Engineer: The target is a DUF4065 domain-containing protein from Thermoprotei: MSLISLEKLIGYIVSRLGCVHPYRVSRILMLISWRFKEVYNKDLVCFTVEGFEAGYYIPEVSDVIKEGVKKDSCYKRDEVRRCAYYTCGSVDIEDVSIKKIVDSVIEQTKDLGDTDLNRLVIKDPRYNDVLKRKNICT

The starting nanobody, numbered sequentially along its chain, is: QVQLQESGGGLVEAGGSLRLSCLGSGLFSDINAMGWFRQAPGKEREFVASIFGSDGDTNYADSVKGRFTISRDNAKNTVYLQMSSLKPEDTAVYYCAGITSDDKLVWGQGTQVTVSS

The predicted pose of the binder on its target:
């Protein structure tokens, strides 16, 4: 039911942000998912959500990045900065409607630190439902 | 890599108090959210309390509100759960947990709390 592969979307986000903590990718992905649903009333991507009231993680985000680093395929980890960056050039999102939502969320969050970004997600009224369902996409 | 270690559990009489500690090692400052959970025999693990950020937004399960207090001491890399007015129903293994900047959930090994009537 996804309109774009989760792997491709993660790659796009990391390629746009540079060396980024996976924690940050998960928050941006959640906001993208919610924004796309608001605008088009469709699910853009599906993913697992695990966590509690104060925070969460998306297992698929760390899996994609971890496997990419392990296989020396499109991802590298900066061990000093403890962040990951994308190494396979630019990622293209051909669908203008998807790209517009994704880029808008990235721009709106670029100046938020990790704590404020997490707050933005966990204080949204939709968060409690996500915790109960343990996923985005039903 | 972050590791979490609980301590302070034990046997206590109903109405009593106990303070649990969760010591973090490694990159503790990279953990934005910490929580306490508990699991009684034959039951699912349940949320008890959480703390978020350096100034601490806290949340509590309804069953512990007014009796339990979560706090954080960043200088000691430690999160505390102060438990008072303990009831036999609070008997459980208590776990601390945290979400890291690597987008992972880490758990401690747990500490037993037993409240006798």
């Amino acid at each position: 039911m996804s309109l774009i592969s989760l792997e491709k979307l993660i790659g796009y986000i990391v390629s746009r942000l540079g060396c980024v903590h996976p924690y940050r990718v998960s928050r941006i992905l959640m906001l993208i998912s919610w924004r796309f649903k608001e605008v088009y009333n469709k699910d853009l991507v599906c993913f697992t959500v695990e966590g509690f009231e104060a925070g969460y993680y998306i297992p698929e985000v760390s899996d994609v990045i971890k496997e990419g680093v392990k296989k020396d395929s499109c991802y590298k980890r900066d061990e000093v900065r403890r962040c990951a960056y994308y190494t396979c050039g630019s990622v293209d999102i051909e669908d203008v409607s998807i790209k517009k939502i994704v880029d808008s969320v990235i721009e709106q969050t670029k100046d938020l630190g990790d704590t404020d970004l997490n707050r933005l997600v966990i204080k949204d009224p939709r968060y409690n439902d996500v915790l109960k369902r343990k996923n985005i996409c039903t | 890599q972050v590791q979490l270690q609980e301590s302070g559990g034990g046997l206590v009489e109903a109405g009593g108090s106990l303070r649990l500690s969760c010591l973090g090692s490694g990159l503790f400052s990279d953990i934005n959210a910490m929580g306490w959970f508990r699991q009684a025999p034959g039951k699912e693990r349940e949320f008890v309390a959480s703390i978020f950020g350096s100034d601490g937004d806290t949340n509590y399960a309804d069953s512990v509100k007014g009796r339990f207090t979560i706090s954080r001491d960043n200088a000691k890399n430690t999160v505390y759960l102060q438990m008072s007015s303990l009831k036999p129903e609070d008997t459980a293994v208590y776990y601390c947990a945290g979400i890291t900047s690597d987008d992972k959930l880490v758990w401690g090994q747990g500490t037993q709390v037993t409240v006798s009537s």

How does it sit?

Analyst: The structures are computed, and every change in binding is a model's estimate of the interface, not a measurement. In CDR3, I99 lies against target Y23, F52, G55 and Y56, while S101 forms a backbone hydrogen bond with target Y23. Framework F37 and F47 cover target F52 and E53. The binder's own F52, in CDR2, meets target A54, T115, R119 and I122. Salt bridges join binder D30 to target R82, D57 to R119 and K123, D102 to R77, and D103 to R27.

Engineer: What does the CDR3 mutation S101L do?

Analyst: It gives a better predicted binder and becomes the template. Leucine keeps the backbone bond and the contact with target H21, and adds packing against target Y23, which also gains a hydrogen bond from binder N32. Covering that aromatic ring probably helps.

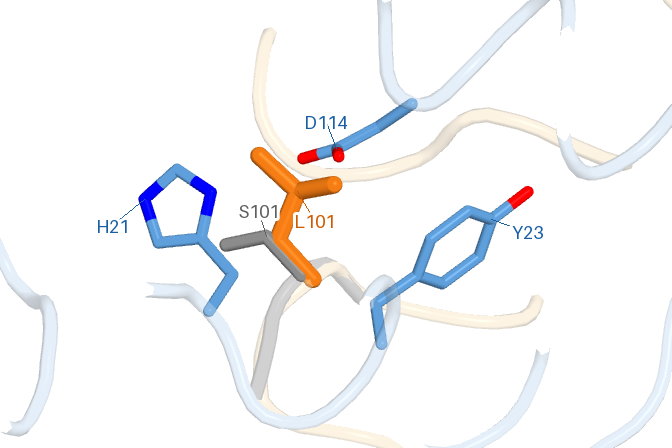
S101L beside target H21, Y23 and D114, with the old side chain gray, the new one orange and target residues blue. In every panel, a dashed line is a polar contact in that particular model; the text counts only contacts that most of the models share.

Engineer: And G53L+D55N, in CDR2?

Analyst: That is expected to hurt badly, so the template stays. Binder G53 grazes target T115 and D55 pairs with target R119, but the variant cannot be placed reliably. Crowding or lost charge could be responsible.

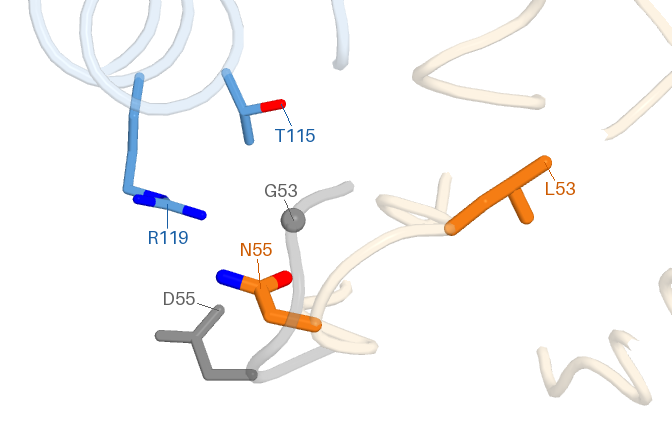
G53L+D55N near target T115 and R119.

Engineer: What about I51V+I99V?

Analyst: Predicted binding is about the same, and neither is kept. Position 51 in CDR2 still only brushes target A54, and V99 reaches the same residues as isoleucine, suggesting a slightly smaller hydrophobe suffices.

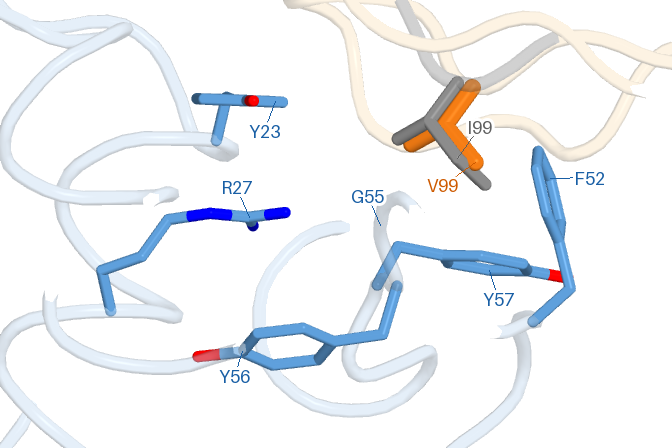
I99V among target Y23, R27, F52, G55, Y56 and Y57.

Engineer: How does L27I+T100S+D102M fare?

Analyst: It is a poorer predicted binder and is dropped. Methionine trades the salt bridge to target R77 for packing against H21 and R82, while binder positions 27 in CDR1 and 100 in CDR3 keep their contacts. No single mutation can be blamed.

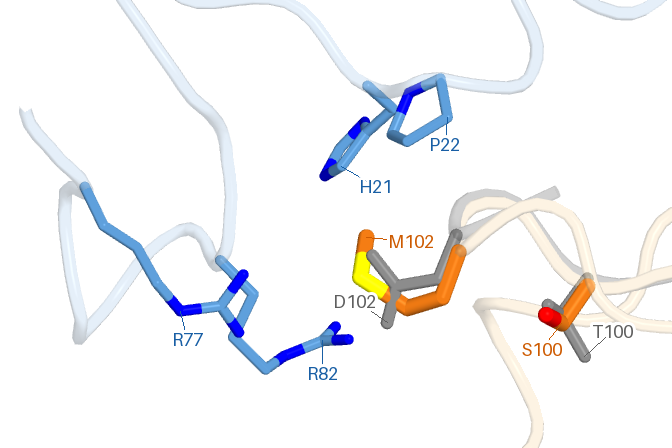
T100S+D102M with target H21, P22, R77 and R82.

Engineer: And a round with A33S+K104Q?

Analyst: The pair is expected to help and joins the template. In CDR1, serine adds a hydrogen bond to the backbone of target A54. In CDR3, glutamine removes a positive charge near target K66. Either could explain the gain, which comes despite binder N32 losing its bond to target Y23.

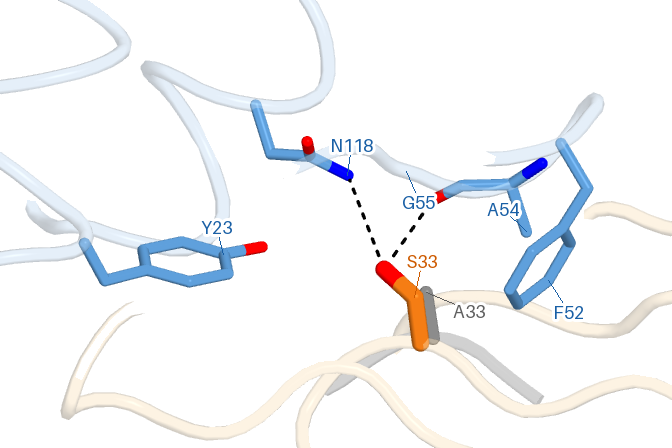
A33S beside target Y23, F52, A54, G55 and N118.

Engineer: What comes of I51L+L101I+D102F?

Analyst: Little changes in predicted binding, so the template stands. Binder positions 51 and 101 keep their contacts. Phenylalanine gives up salt bridges to target R77 and R82 but rests against H21 and R82, perhaps compensating.

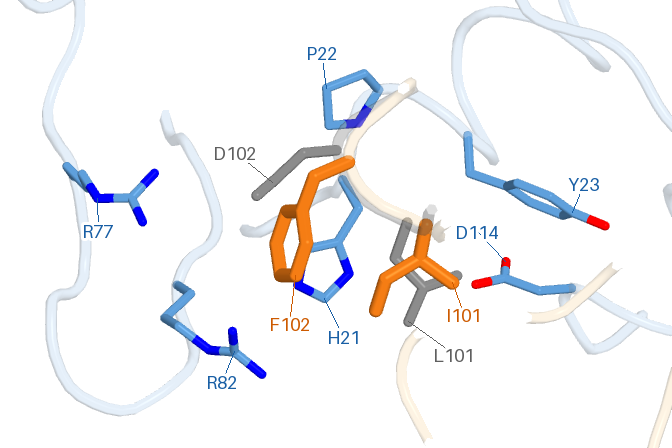
L101I+D102F with target H21, P22, Y23, R77, R82 and D114.

Engineer: How about N32D+S33T+I99S?

Analyst: It is a far poorer predicted binder and is set aside. Binder D32, in CDR1, gains a hydrogen bond to target Y23, but T33 loses the one to target A54. S99 touches only target G55, abandoning Y23, F52, Y56 and Y57. A small polar residue probably suits that aromatic patch badly.

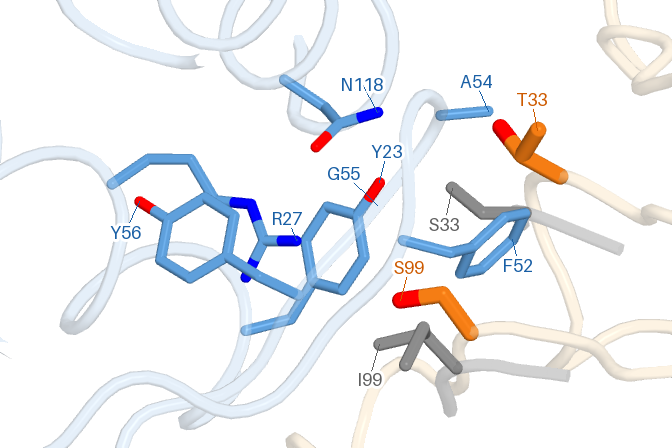
S33T+I99S among target Y23, R27, F52, A54, G55, Y56 and N118.

Engineer: And L27P+G35D+I99G?

Analyst: Expected binding falls sharply, and none is kept. Proline still meets target R82, and aspartate in CDR1 adds hydrogen bonds to the target backbone at E53 and A54. Glycine, however, nearly vacates the aromatic patch. That gap, or burying a charge at binder position 35, may outweigh the new bonds.

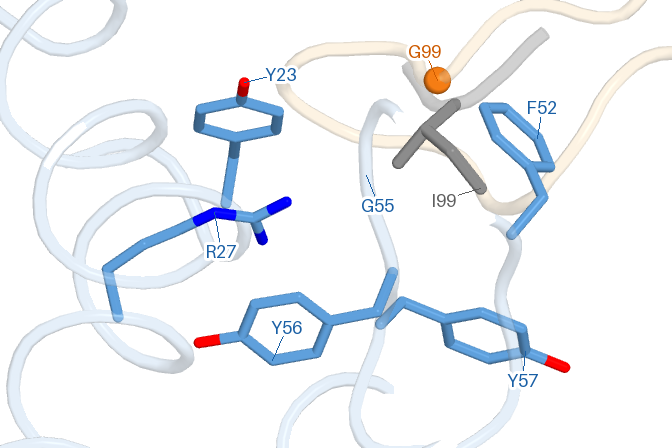
I99G among target Y23, R27, F52, G55, Y56 and Y57.

Engineer: What does D102G do alone?

Analyst: It is predicted to be about neutral and is not adopted. The salt bridges to target R77 and R82 vanish, leaving glancing contact with P22 and S62, so those bridges appear dispensable here.

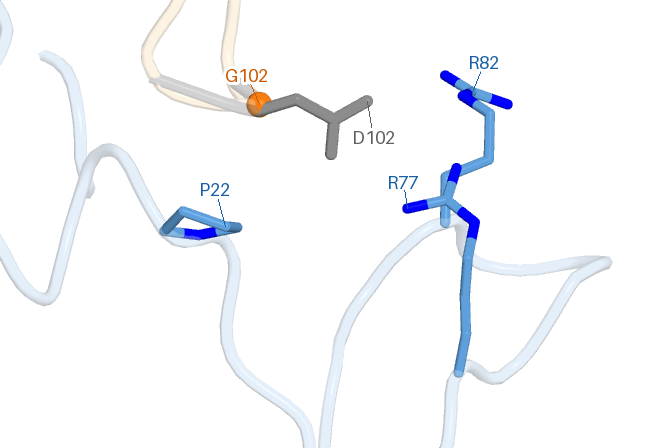
D102G near target P22, R77 and R82.

Engineer: What about D30R+D103Q?

Analyst: This pair is expected to hurt and is discarded. Arginine in CDR1 replaces a salt bridge with like charge beside target R82. Glutamine in CDR3 loses the bridge to target R27 and hydrogen bonds to S26 and I58. Repulsion is a plausible cause, though the effects cannot be separated.

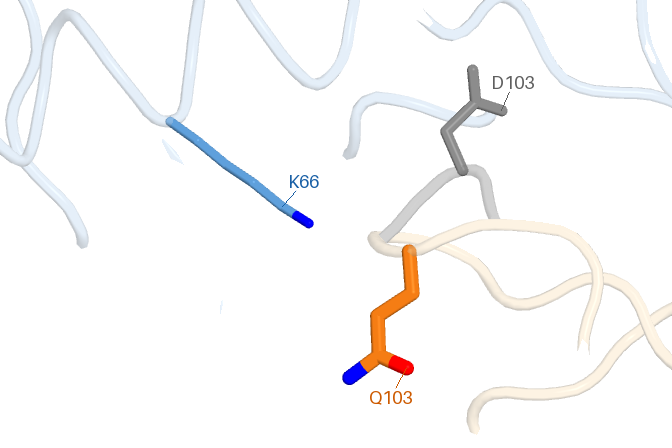
D103Q near target K66, with the old binder laid onto the new pose.

Engineer: And D57S+D103T?

Analyst: The result is a poorer predicted binder, leaving the template unchanged. Serine in CDR2 reduces the bridges with target R119 and K123 to a hydrogen bond with R119. Threonine loses aspartate's polar network and only skims target K66. Either loss might matter.

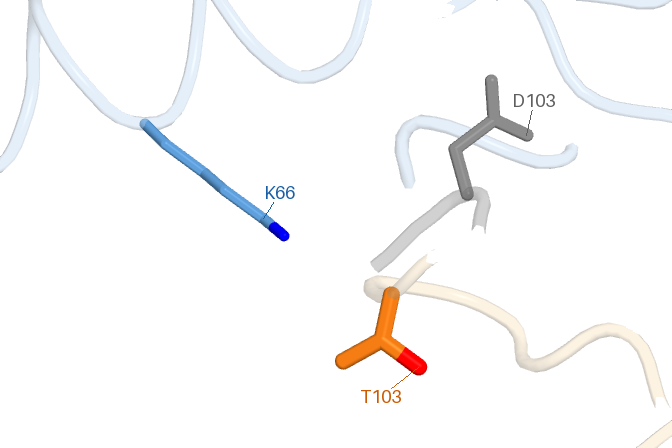
D103T near target K66, with the old binder overlaid on the new pose.

Engineer: How does F52L+L105V compare?

Analyst: Predicted binding is roughly level, and the template stays. Binder L52 holds target T115 and R119 while releasing A54, N118 and I122, and V105 in CDR3 still meets target Y57. Smaller hydrophobes seem tolerated at both positions.

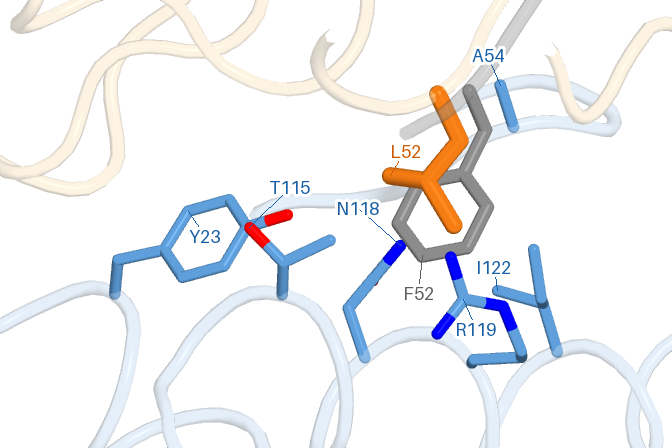
Binder F52L with target Y23, A54, T115, N118, R119 and I122.

Engineer: What about D103G+Q104Y+L105W?

Analyst: It is a better predicted binder and becomes the template. Tryptophan spreads across target G51, F52 and Y57, where leucine reaches only Y57, and tyrosine makes little contact. Glycine sheds aspartate's network, but the binder backbone at 102 and 103 now hydrogen-bonds to target S62. Broader packing and a more pliable loop may both contribute.

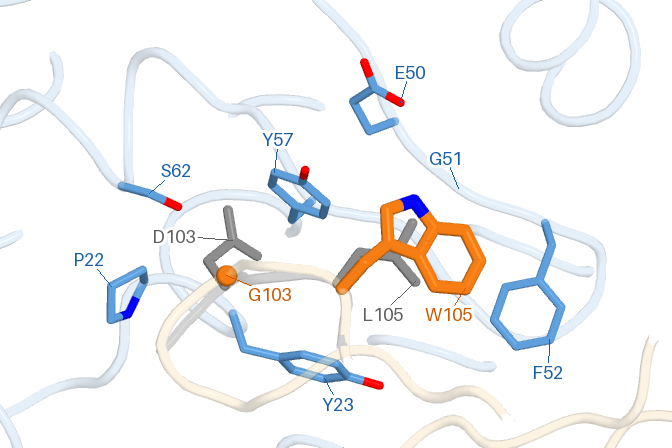
D103G+L105W with target P22, Y23, E50, G51, F52, Y57 and S62.

Engineer: And S33K+L101F+G103W?

Analyst: That is expected to hurt severely and is dropped. In the template, these positions hydrogen-bond to target A54, Y23 and S62. All three side chains grow, so crowding is plausible, but there is no dependable pose to confirm it.

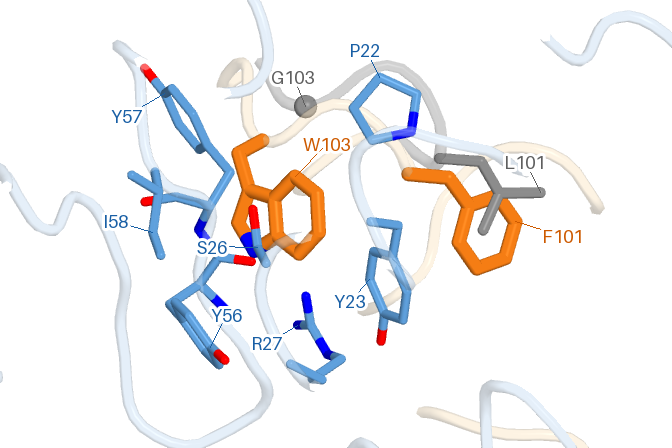
L101F+G103W laid onto the template's pose, beside target P22, Y23, S26, R27, Y56, Y57 and I58.

Engineer: What happens with S33A+T100N+W105L?

Analyst: It makes a poorer predicted binder, so the template holds. Alanine loses the hydrogen bonds to target Y23 and A54, leucine retreats from target G51 and F52, and binder position 100 remains peripheral. This suggests binder S33, W105 or both are useful.

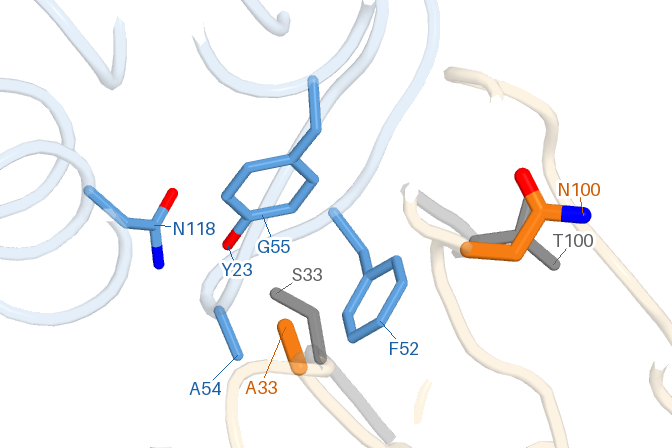
S33A+T100N near target Y23, F52, A54, G55 and N118.

Engineer: And G103D+Y104Q?

Analyst: The reversion is expected to hurt and is not kept. Aspartate hydrogen-bonds to target Y23 and S26, but the loop's backbone bonds to target S62 disappear, and glutamine merely grazes target K66. Since binder W105 remains, the G103 and Y104 pair has value of its own, probably through loop shape.

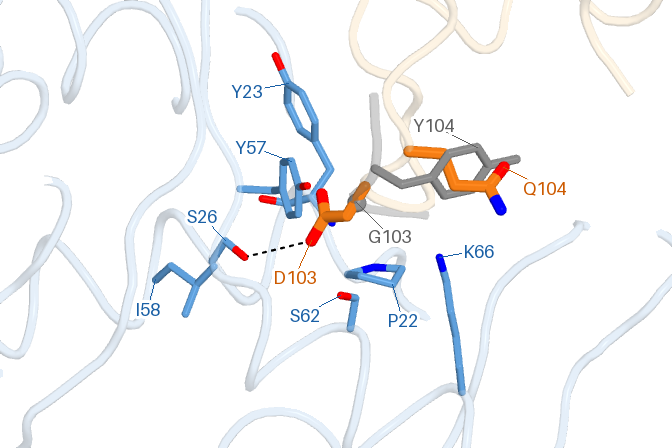
G103D+Y104Q with target P22, Y23, S26, Y57, I58, S62 and K66.

Engineer: How about L27F+F52P+D102S?

Analyst: Predicted binding is far weaker, with no trustworthy pose, and the template stays. Binder L27 hardly reaches target R82 and position 102 tolerates glycine, so suspicion falls on proline, which could distort CDR2 where it meets target T115, R119 and I122.

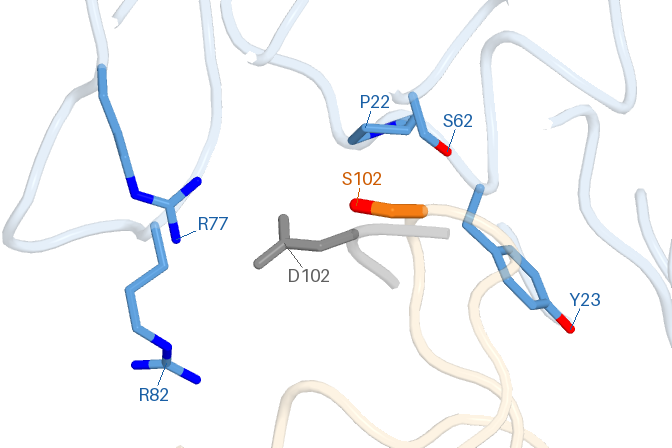
D102S laid onto the template's pose, near target P22, Y23, S62, R77 and R82.

Engineer: And F52N+I99S+Y104L?

Analyst: This is a much poorer predicted binder and is discarded. Binder Y104 makes little contact, but F52 covers the target helix around R119, and I99 covers target F52, Y56 and Y57. Making both polar probably strips away hydrophobic packing, though the variant's placement is too uncertain to tell.

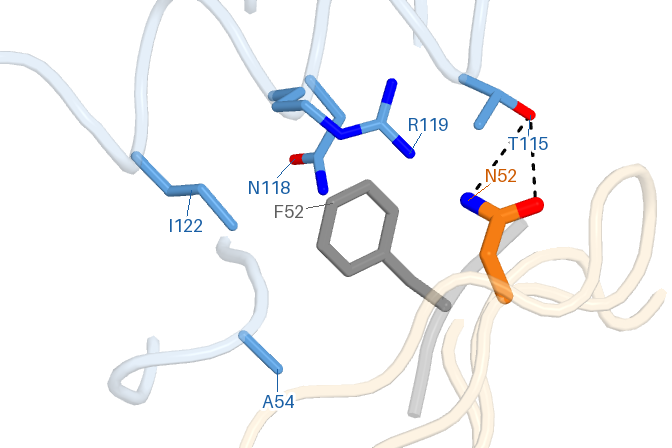
Binder F52N with target A54, T115, N118, R119 and I122.

Engineer: Which design comes out best overall?

Analyst: The one carrying A33S+S101L+D103G+K104Y+L105W, a far better predicted binder than the start, with a confidently modelled interface: QVQLQESGGGLVEAGGSLRLSCLGSGLFSDINSMGWFRQAPGKEREFVASIFGSDGDTNYADSVKGRFTISRDNAKNTVYLQMSSLKPEDTAVYYCAGITLDGYWVWGQGTQVTVSS

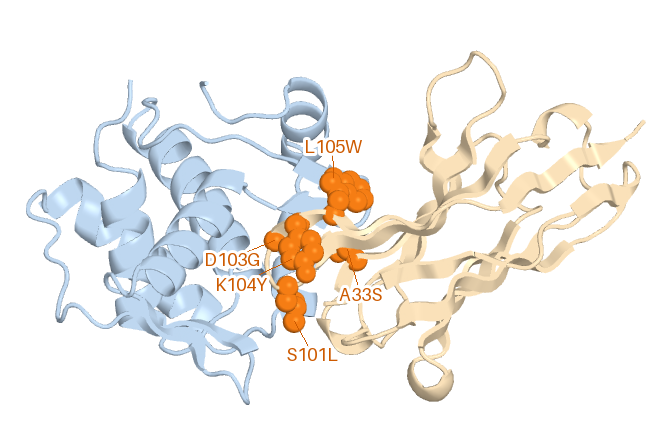
The final complex, with the target pale blue, the binder pale orange and side chains that differ from the start as orange spheres.

Engineer: So what does this target want from a binder?

Analyst: The predictions favor hydrophobic cover for its aromatic residues: isoleucine or valine at binder position 99 against target F52, Y56 and Y57, leucine or perhaps isoleucine at 101 against target H21 and Y23, and probably tryptophan at 105 over target G51, F52 and Y57. Binder position 52 suits phenylalanine or leucine against the target's R119 helix.

They also favor small residues where hydrogen bonds form, with binder S33 at target A54 and binder G103 at target S62, though neither is tested alone. Binder D30 and D57 complement target R82 and R119 and seem worth keeping, whereas the charge at binder 102 looks optional.

The things to avoid, all inferred from combined mutations, are serine or glycine at binder position 99, proline or asparagine at 52, bulk at 33, 53 or 103, and positive charge facing target R82.